Fitting a helical minibinder to a bacterial cupin

The chemical problem at this site was how to grip a surface made mostly of loops, where prolines and aromatic rings lay among charged side chains and backbone groups. The target was a bacterial cupin domain protein, and the binder had 92 residues. Every structure and outcome here was computed, and no affinity was measured.

Target sequence: MPKAPAFVVAHLPDLPGTPCPCGTARRAFAEVESFPATVHLTEIAATAKVHYHKTLTETYVVQECDDDAFIELDGQAHPVRPGTAILISPGTRHRAVGKMKVIIFCTPKFDPNDEWFD

Starting binder: NKLKSKMGNLGKKGRKKLEKKERRIQTLAQKLAQLKRTGKDQKHFYKRYGGNPEDFASEEAFKEFKKEYPKGRAANKKLIKKYAKKLKEAKQ

Folding the sequences together gives this model.
């Protein structure tokens, strides 16, 4: 089994973007087999459909956002500002509304197949 | 274990140089692995969503996604080539 590296450094803005329904995501540490999570910088530019995850837990930390931006959580609008942190458990229906840049900690590791719609 | 044997025969300055080389190789390999995984994710998302406009909130969002995919792929392929070359050179 390969040894866990002592450290891995990533500068998220320098990663090539992965287009997704709501904008662009830049994901680090998915390739680090020993690490049970991923860290993302997600740039939200378009409103997405409300979705949920069956296994993933996402923790958002808002870095930048428009003044009227919010995160919709189980049908409730929650205004955000830089520094807002939101823990989103599996099953919680959610979407970002308005432009924002969000750091997302995803546990377990991000799985692109774990995105579900009502 | 060629690198460890070399360290045993080197003075203090030579050991620091070899350790710096080893860390550069490790850093480049990690960056390359990260880029390769990014490319896999880009292709997976396109396969998942690229034929499914109904999974987007609007036709405009779907068109933007389709437009951005090839740009992201091109940028990623260029970086993979760059870092693969740097890694090969660092190992020489």
């Amino acid at each position: 089994m390969p040894k866990a590296p002592a450290f891995v450094v990533a500068h998220l803005p320098d990663l090539p973007g992965t287009p997704c329904p709501c904008g662009t995501a830049r994901r680090a540490f998915a390739e680090v087999e020993s690490f049970p999570a991923t860290v993302h910088l997600t740039e939200i530019a378009a409103t997405a459909k409300v979705h949920y995850h069956k296994t993933l837990t996402e923790t958002y930390v808002v870095q930048e956002c428009d003044d009227d931006a919010f995160i919709e959580l189980d049908g409730q609008a929650h205004p955000v500002r830089p520094g807002t942190a939101i823990l989103i458990s599996p099953g919680t229906r959610h979407r970002a509304v308005g432009k924002m840049k969000v750091i997302i900690f995803c546990t377990p590791k991000f799985d692109p197949n774990d995105e579900w719609f009502d | 274990n060629k690198l460890k044997s070399k360290m045993g025969n080197l003075g203090k300055k030579g050991r620091k140089k070899l350790e710096k080389k080893e860390r550069r190789i490790q850093t480049l390999a990690q960056k390359l692995a990260q880029l390769k995984r990014t490319g896999k994710d880009q292709k997976h998302f396109y396969k998942r969503y690229g034929g499914n406009p109904e999974d987007f909130a609007s036709e405009e969002a779907f068109k933007e996604f389709k437009k951005e995919y090839p740009k992201g792929r091109a940028a990623n392929k260029k970086l993979i080539k760059k870092y693969a070359k740097k890694l090969k050179e660092a190992k020489q």

Each mutant was compared with the parent, the best design up to that point. All swaps were in the binder.

1. When Q30L/Y49K/N76W was introduced, the predicted complex was far weaker. In the parent, Q30 hydrogen-bonded to the backbone of target F7, Y49 lay against target P21 and bonded to E115, and N76 on the second helix touched target P16. The mutant could not be placed reliably, so its contacts offered no explanation.

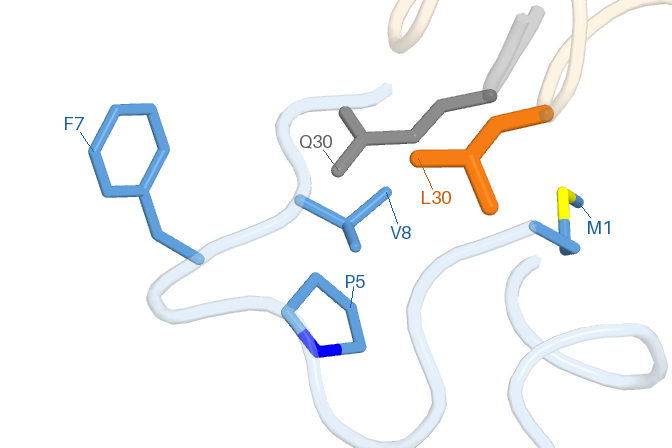
Q30L near target P5, F7 and V8, with the old side chain gray, the new one orange and target residues blue. In every panel, a dashed line is a polar contact in that particular model; the text goes by what most predictions agree on, which may be fewer bonds.

2. In this model, R23S/R37K/F45Y left binding about the same. On the first helix, S23 gave up a contact with target F7, and K37 lost a hydrogen bond to the backbone of target A30. Y45 kept most of the phenylalanine's packing and added hydrogen bonds to target R27 and E115. Gains and losses may have cancelled.

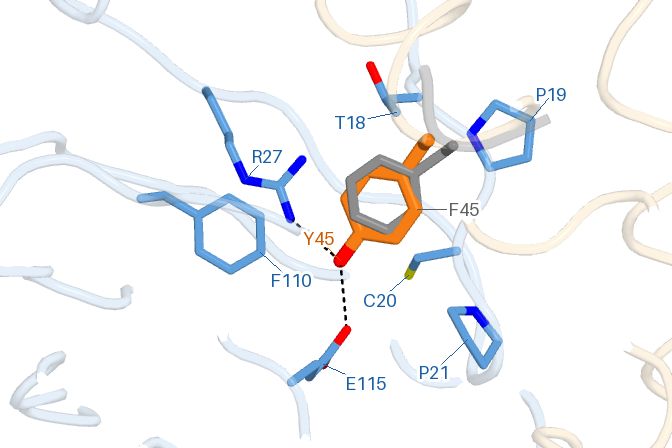
F45Y among target T18, C20, P21, R27, F110 and E115.

3. F45Q had higher predicted affinity and became the parent. The glutamine gave up the ring's contacts with target F110 and P112, kept T18 and C20, and hydrogen-bonded to R27. Binder R48 now reached target P112 and N113. A slimmer, polar side chain probably suited the neighboring arginine and let R48 settle in.

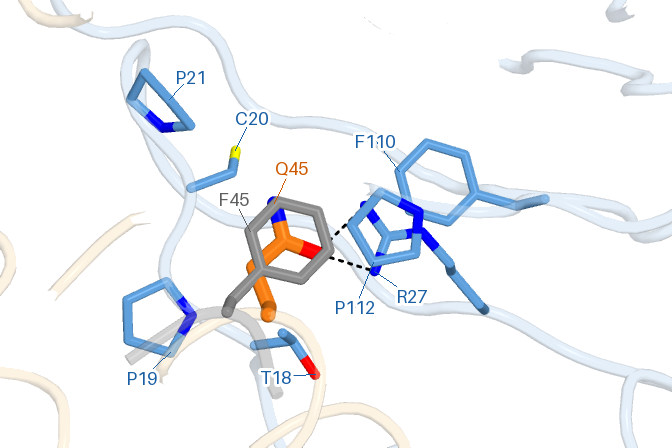
F45Q beside target T18, C20, R27, F110 and P112.

4. With Y49D/D55F/F56L, the modelled complex was far weaker. D49 put a negative charge beside target E115, where the tyrosine had made a hydrogen bond. In the binder's loop, F55 still touched target F117 and L56 still touched target P21. Repulsion was a plausible cause, though it was not tested separately.

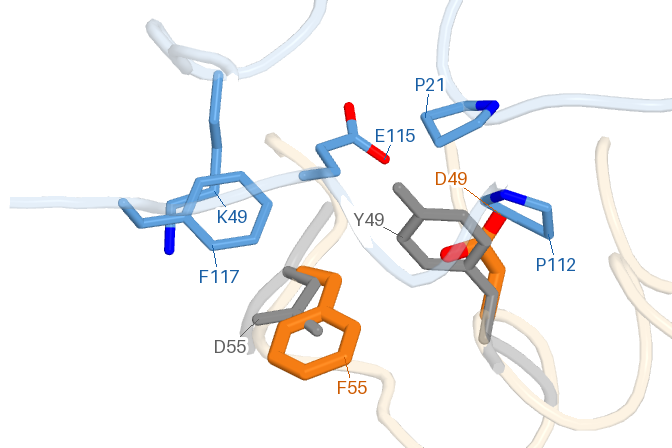
Y49D and D55F near target P21, E115 and F117.

5. L3Y/Q34D/R37H appeared to leave predicted binding no better or worse. On the first helix, D34 traded a bond to the backbone of target V9 for bonds to the backbone of F29, A30 and E31. H37 bonded to target E31 instead of A30, and Y3 had no lasting partner. Binder Q45 lost target C20 and R27, perhaps offsetting the gains.

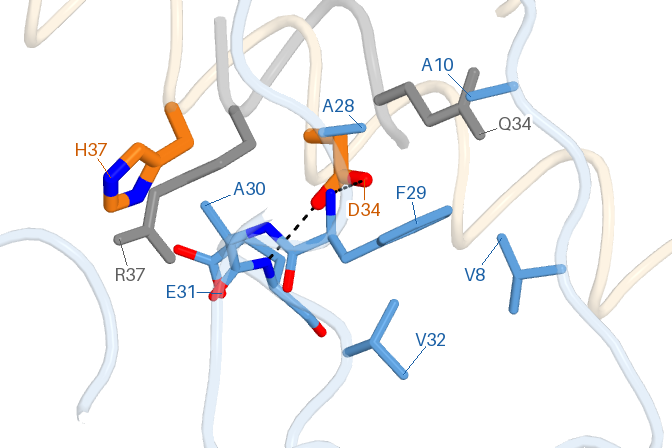
Q34D and R37H beside target F29, A30, E31 and V32.

6. Q34Y/H44N/F56W had far lower predicted affinity. Y34 lay against target L15, P16 and E31 but lost the backbone bond to V9. N44 only grazed target P112 and dropped the bond to N113, while W56 covered target C20 and P21. Binder L35, T38 and Q42 lost their contacts with target P16 and G17, suggesting that added bulk had unseated the helix.

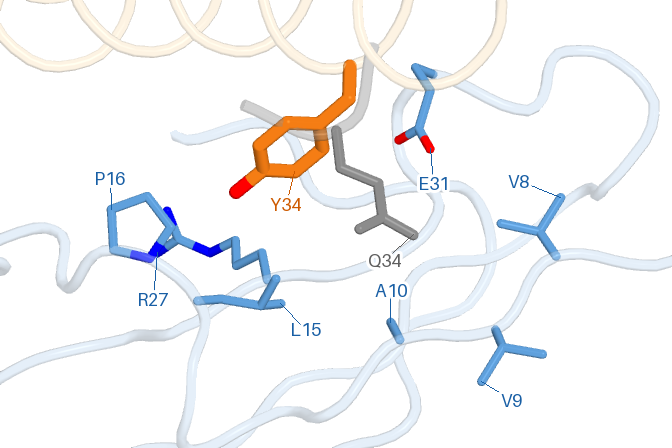
Q34Y near target V9, L15, P16 and E31.

7. When L3Y was introduced alone, the computed complex was essentially no different. Neither side chain at this end of the first helix held on to the target, which probably explained the indifference.

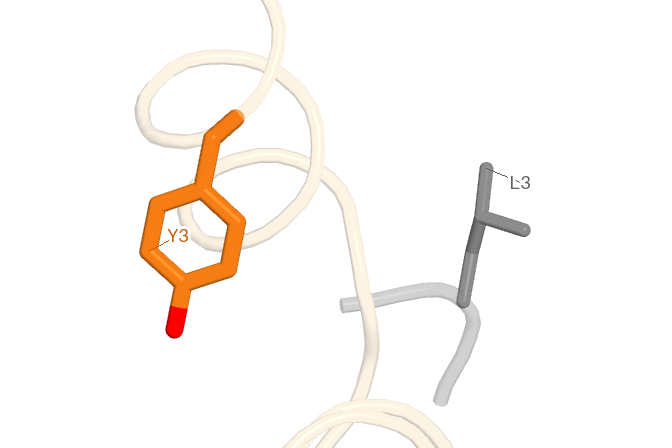
L3Y, with the old binder laid onto the new pose and no target residue close enough to draw.

8. In this model, K4D/R37H/T38I improved binding, and all three swaps were carried forward. I38 reached target L15 as well as P16, a natural setting for a branched hydrocarbon. H37 stayed against target A30 and E31 without the arginine's backbone bond, and D4 lay outside the interface. Binder D41 gained a hydrogen bond to target T18 and a salt bridge to R27. No one swap could claim the credit.

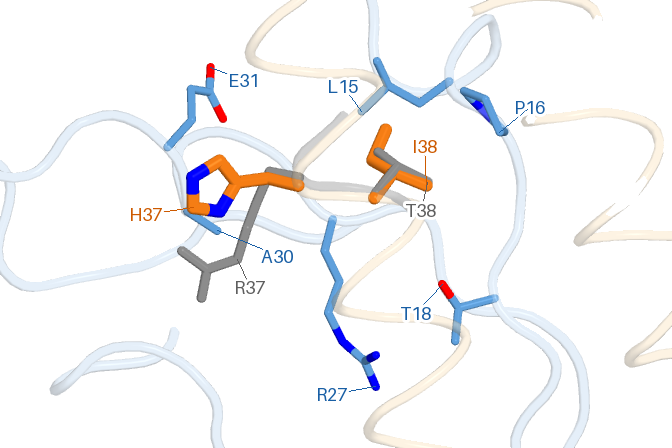
T38I and R37H near target L15, P16, A30 and E31.

9. For Q30F/Y49L/A57L, predicted affinity fell below the parent's. F30 spread across target A4, P5, V8, E31 and V32, well beyond the glutamine's light touch. L49 left target P21, E115 and F117 for P19 and C20, and L57 moved from target A48 to P21. The binder shifted, and the new packing apparently did not repay what was lost.

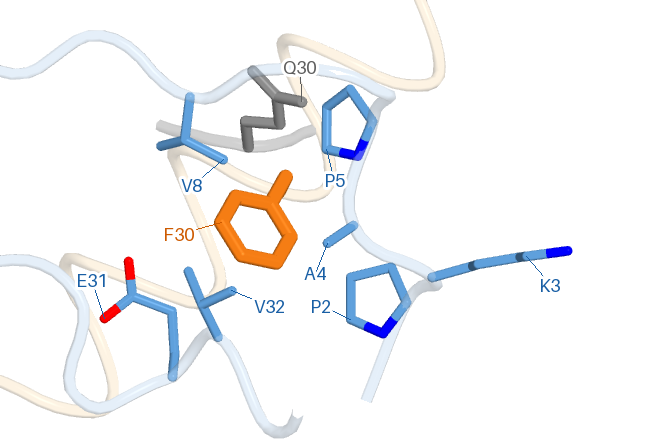
Q30F among target A4, P5, V8, E31 and V32.

10. With Q34D alone, the predicted complex was about as tight as before. The aspartate exchanged packing against target L15 and E31 for a bond to the E31 backbone. Binder Q30 gained contacts, but binder D41 lost target T18 and R27, so this looked like an even trade.

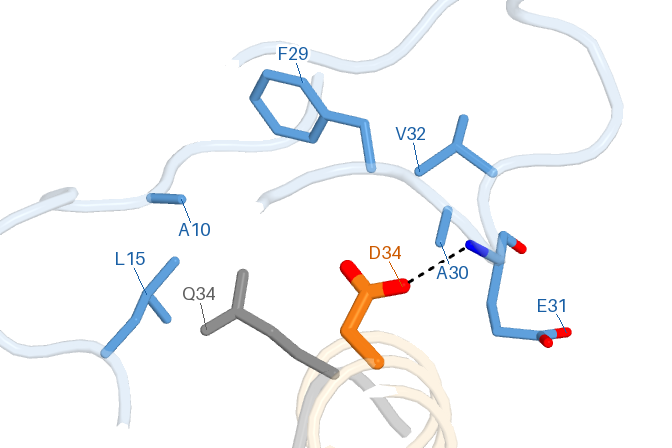
Q34D near target L15, F29, A30 and E31.

11. F56L appeared to leave the binder worse at binding in the model. The leucine still touched target P21, but a flat aromatic face probably cradled the proline better. Farther away, binder Q34 lost target L15 and binder D41 lost target T18. This swap may therefore have contributed to the fall in mutant 4.

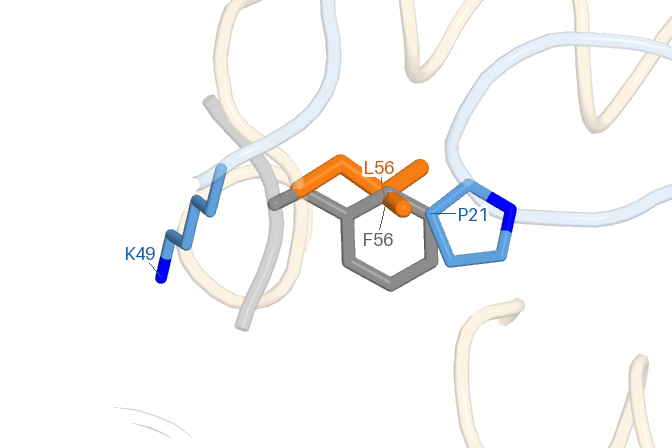
F56L beside target P21 and K49.

12. Y49F/A57T/Y69R had much lower predicted affinity. F49 kept target P21 but lost F117 and, lacking a hydroxyl, the bond to E115. T57 gained a bond to the backbone of target T47, while R69 on the second helix lost a faint contact with target P19. Binder Q45 also let go of target C20 and R27. The missing hydroxyl was one suspect among the three changes.

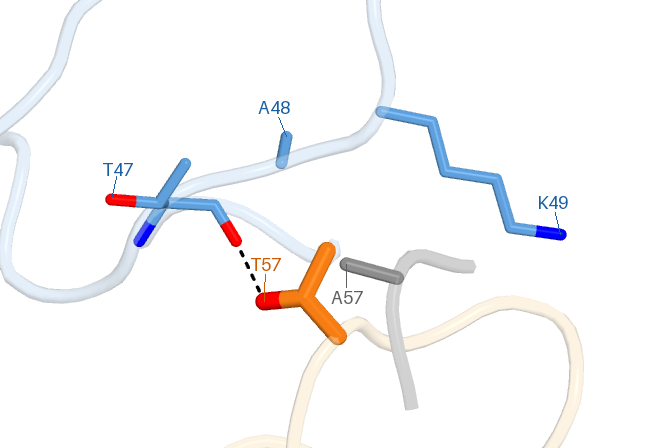
A57T beside target T47, A48 and K49.

13. When Q30I/Q34D/D41L was introduced, the modelled complex was tighter, and this mutant became the parent. I30 rested on target P5 and V8, which the glutamine had only brushed. D34 bonded to the backbone of target F29, A30 and E31, as a carboxylate can where amide groups face it. L41 traded polar contacts with target T18 and R27 for nonpolar ones with F110 and P112. Since Q34D alone had been neutral, the gain probably needed one or both hydrophobic swaps.

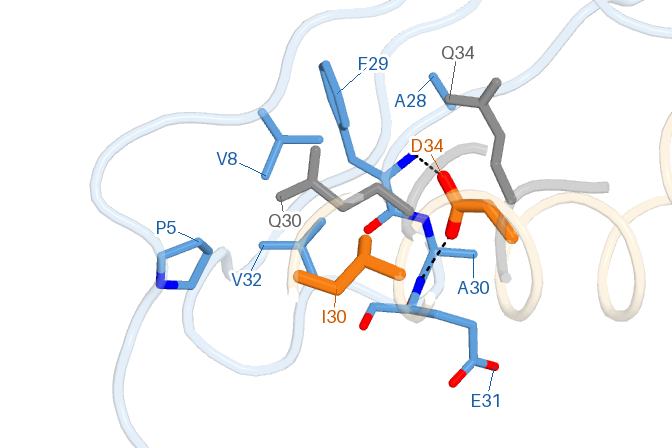
Q34D and Q30I near target P5, V8, F29, A30 and E31.

14. In this model, K2A made little difference to binding. Position 2 had no steady target partner before or after. Binder R48 lost a bond to the backbone of target E115, at no evident cost.

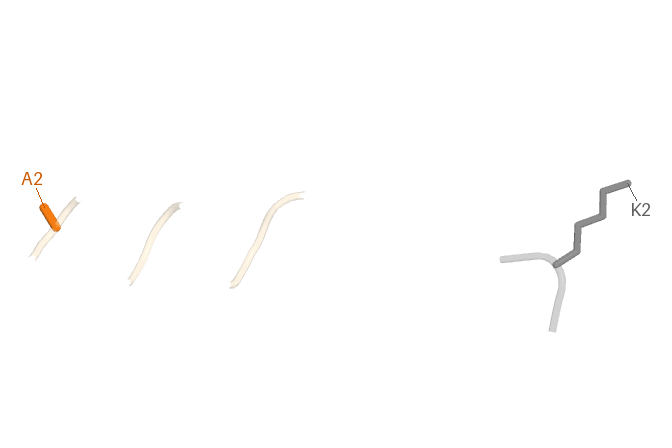
K2A, with the old binder laid onto the new pose and no target residue within drawing range.

15. L3Y/K40R/D55M had predicted affinity similar to the parent's. R40 formed a new salt bridge with target E31, while M55 replaced a salt bridge to target K49 with packing against K49 and F117. Y3 again stayed clear. One ion pair may simply have stood in for another.

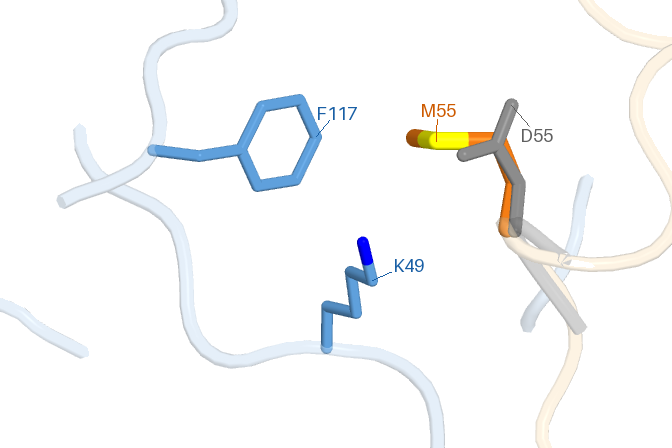
D55M beside target K49 and F117.

16. When I30Q/D34Q/I38T restored three starting residues, the predicted complex was far weaker. Q30 only skimmed the target, Q34 lost the three backbone bonds, and T38 still touched target P16. Binder R48 also lost its bonds to target P112 and E115. The three parental side chains seemed to matter as a group, perhaps by holding the helix in register.

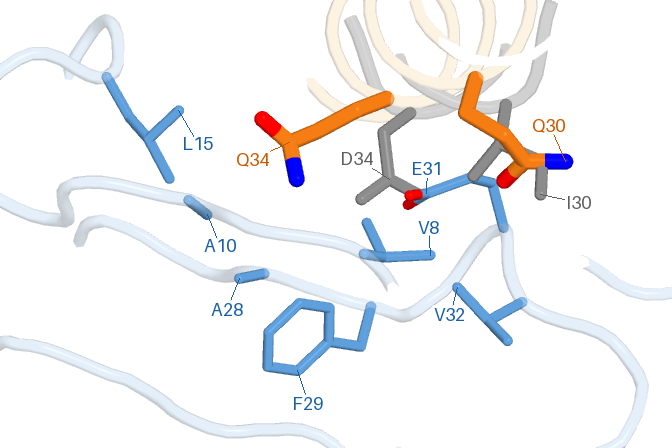
D34Q and I30Q near target V8, L15, F29, E31 and V32.

The best design was mutant 13, carrying K4D/Q30I/Q34D/R37H/T38I/D41L/F45Q. It had a confidently modelled interface and was predicted to bind far better than the start.

Final binder: NKLDSKMGNLGKKGRKKLEKKERRIQTLAIKLADLKHIGKLQKHQYKRYGGNPEDFASEEAFKEFKKEYPKGRAANKKLIKKYAKKLKEAKQ

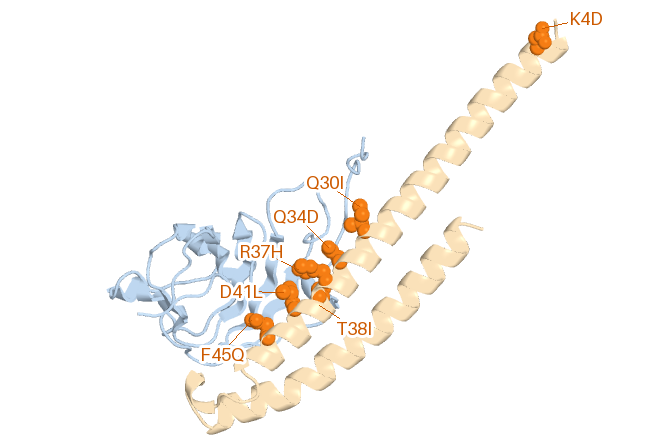
The final complex, with the target pale blue, the binder pale orange and side chains that differ from the start as orange spheres.

For this target, the predictions favored a first helix that matched nonpolar patches with aliphatic side chains: binder I30 on target P5 and V8, I38 on target P16, and L41 on target F110 and P112. Among them, binder D34 supplied a short carboxylate for the backbone of target F29 to E31, with binder H37 alongside. These gains came only in combinations. At position 45, glutamine was favored over phenylalanine on its own.

Farther along, binder H44, R48 and Y49 offered hydrogen bonds to the target's P112 to E115 stretch, and binder Y49 and F56 set aromatic rings against target P21. The predictions argued against leucine at 56. Less directly, they argued against replacing Y49, particularly with an acid beside target E115, and against large rings at 30 or 34, since every such mutant fared worse but carried other swaps too. Changes at binder positions 2 and 3 bought nothing.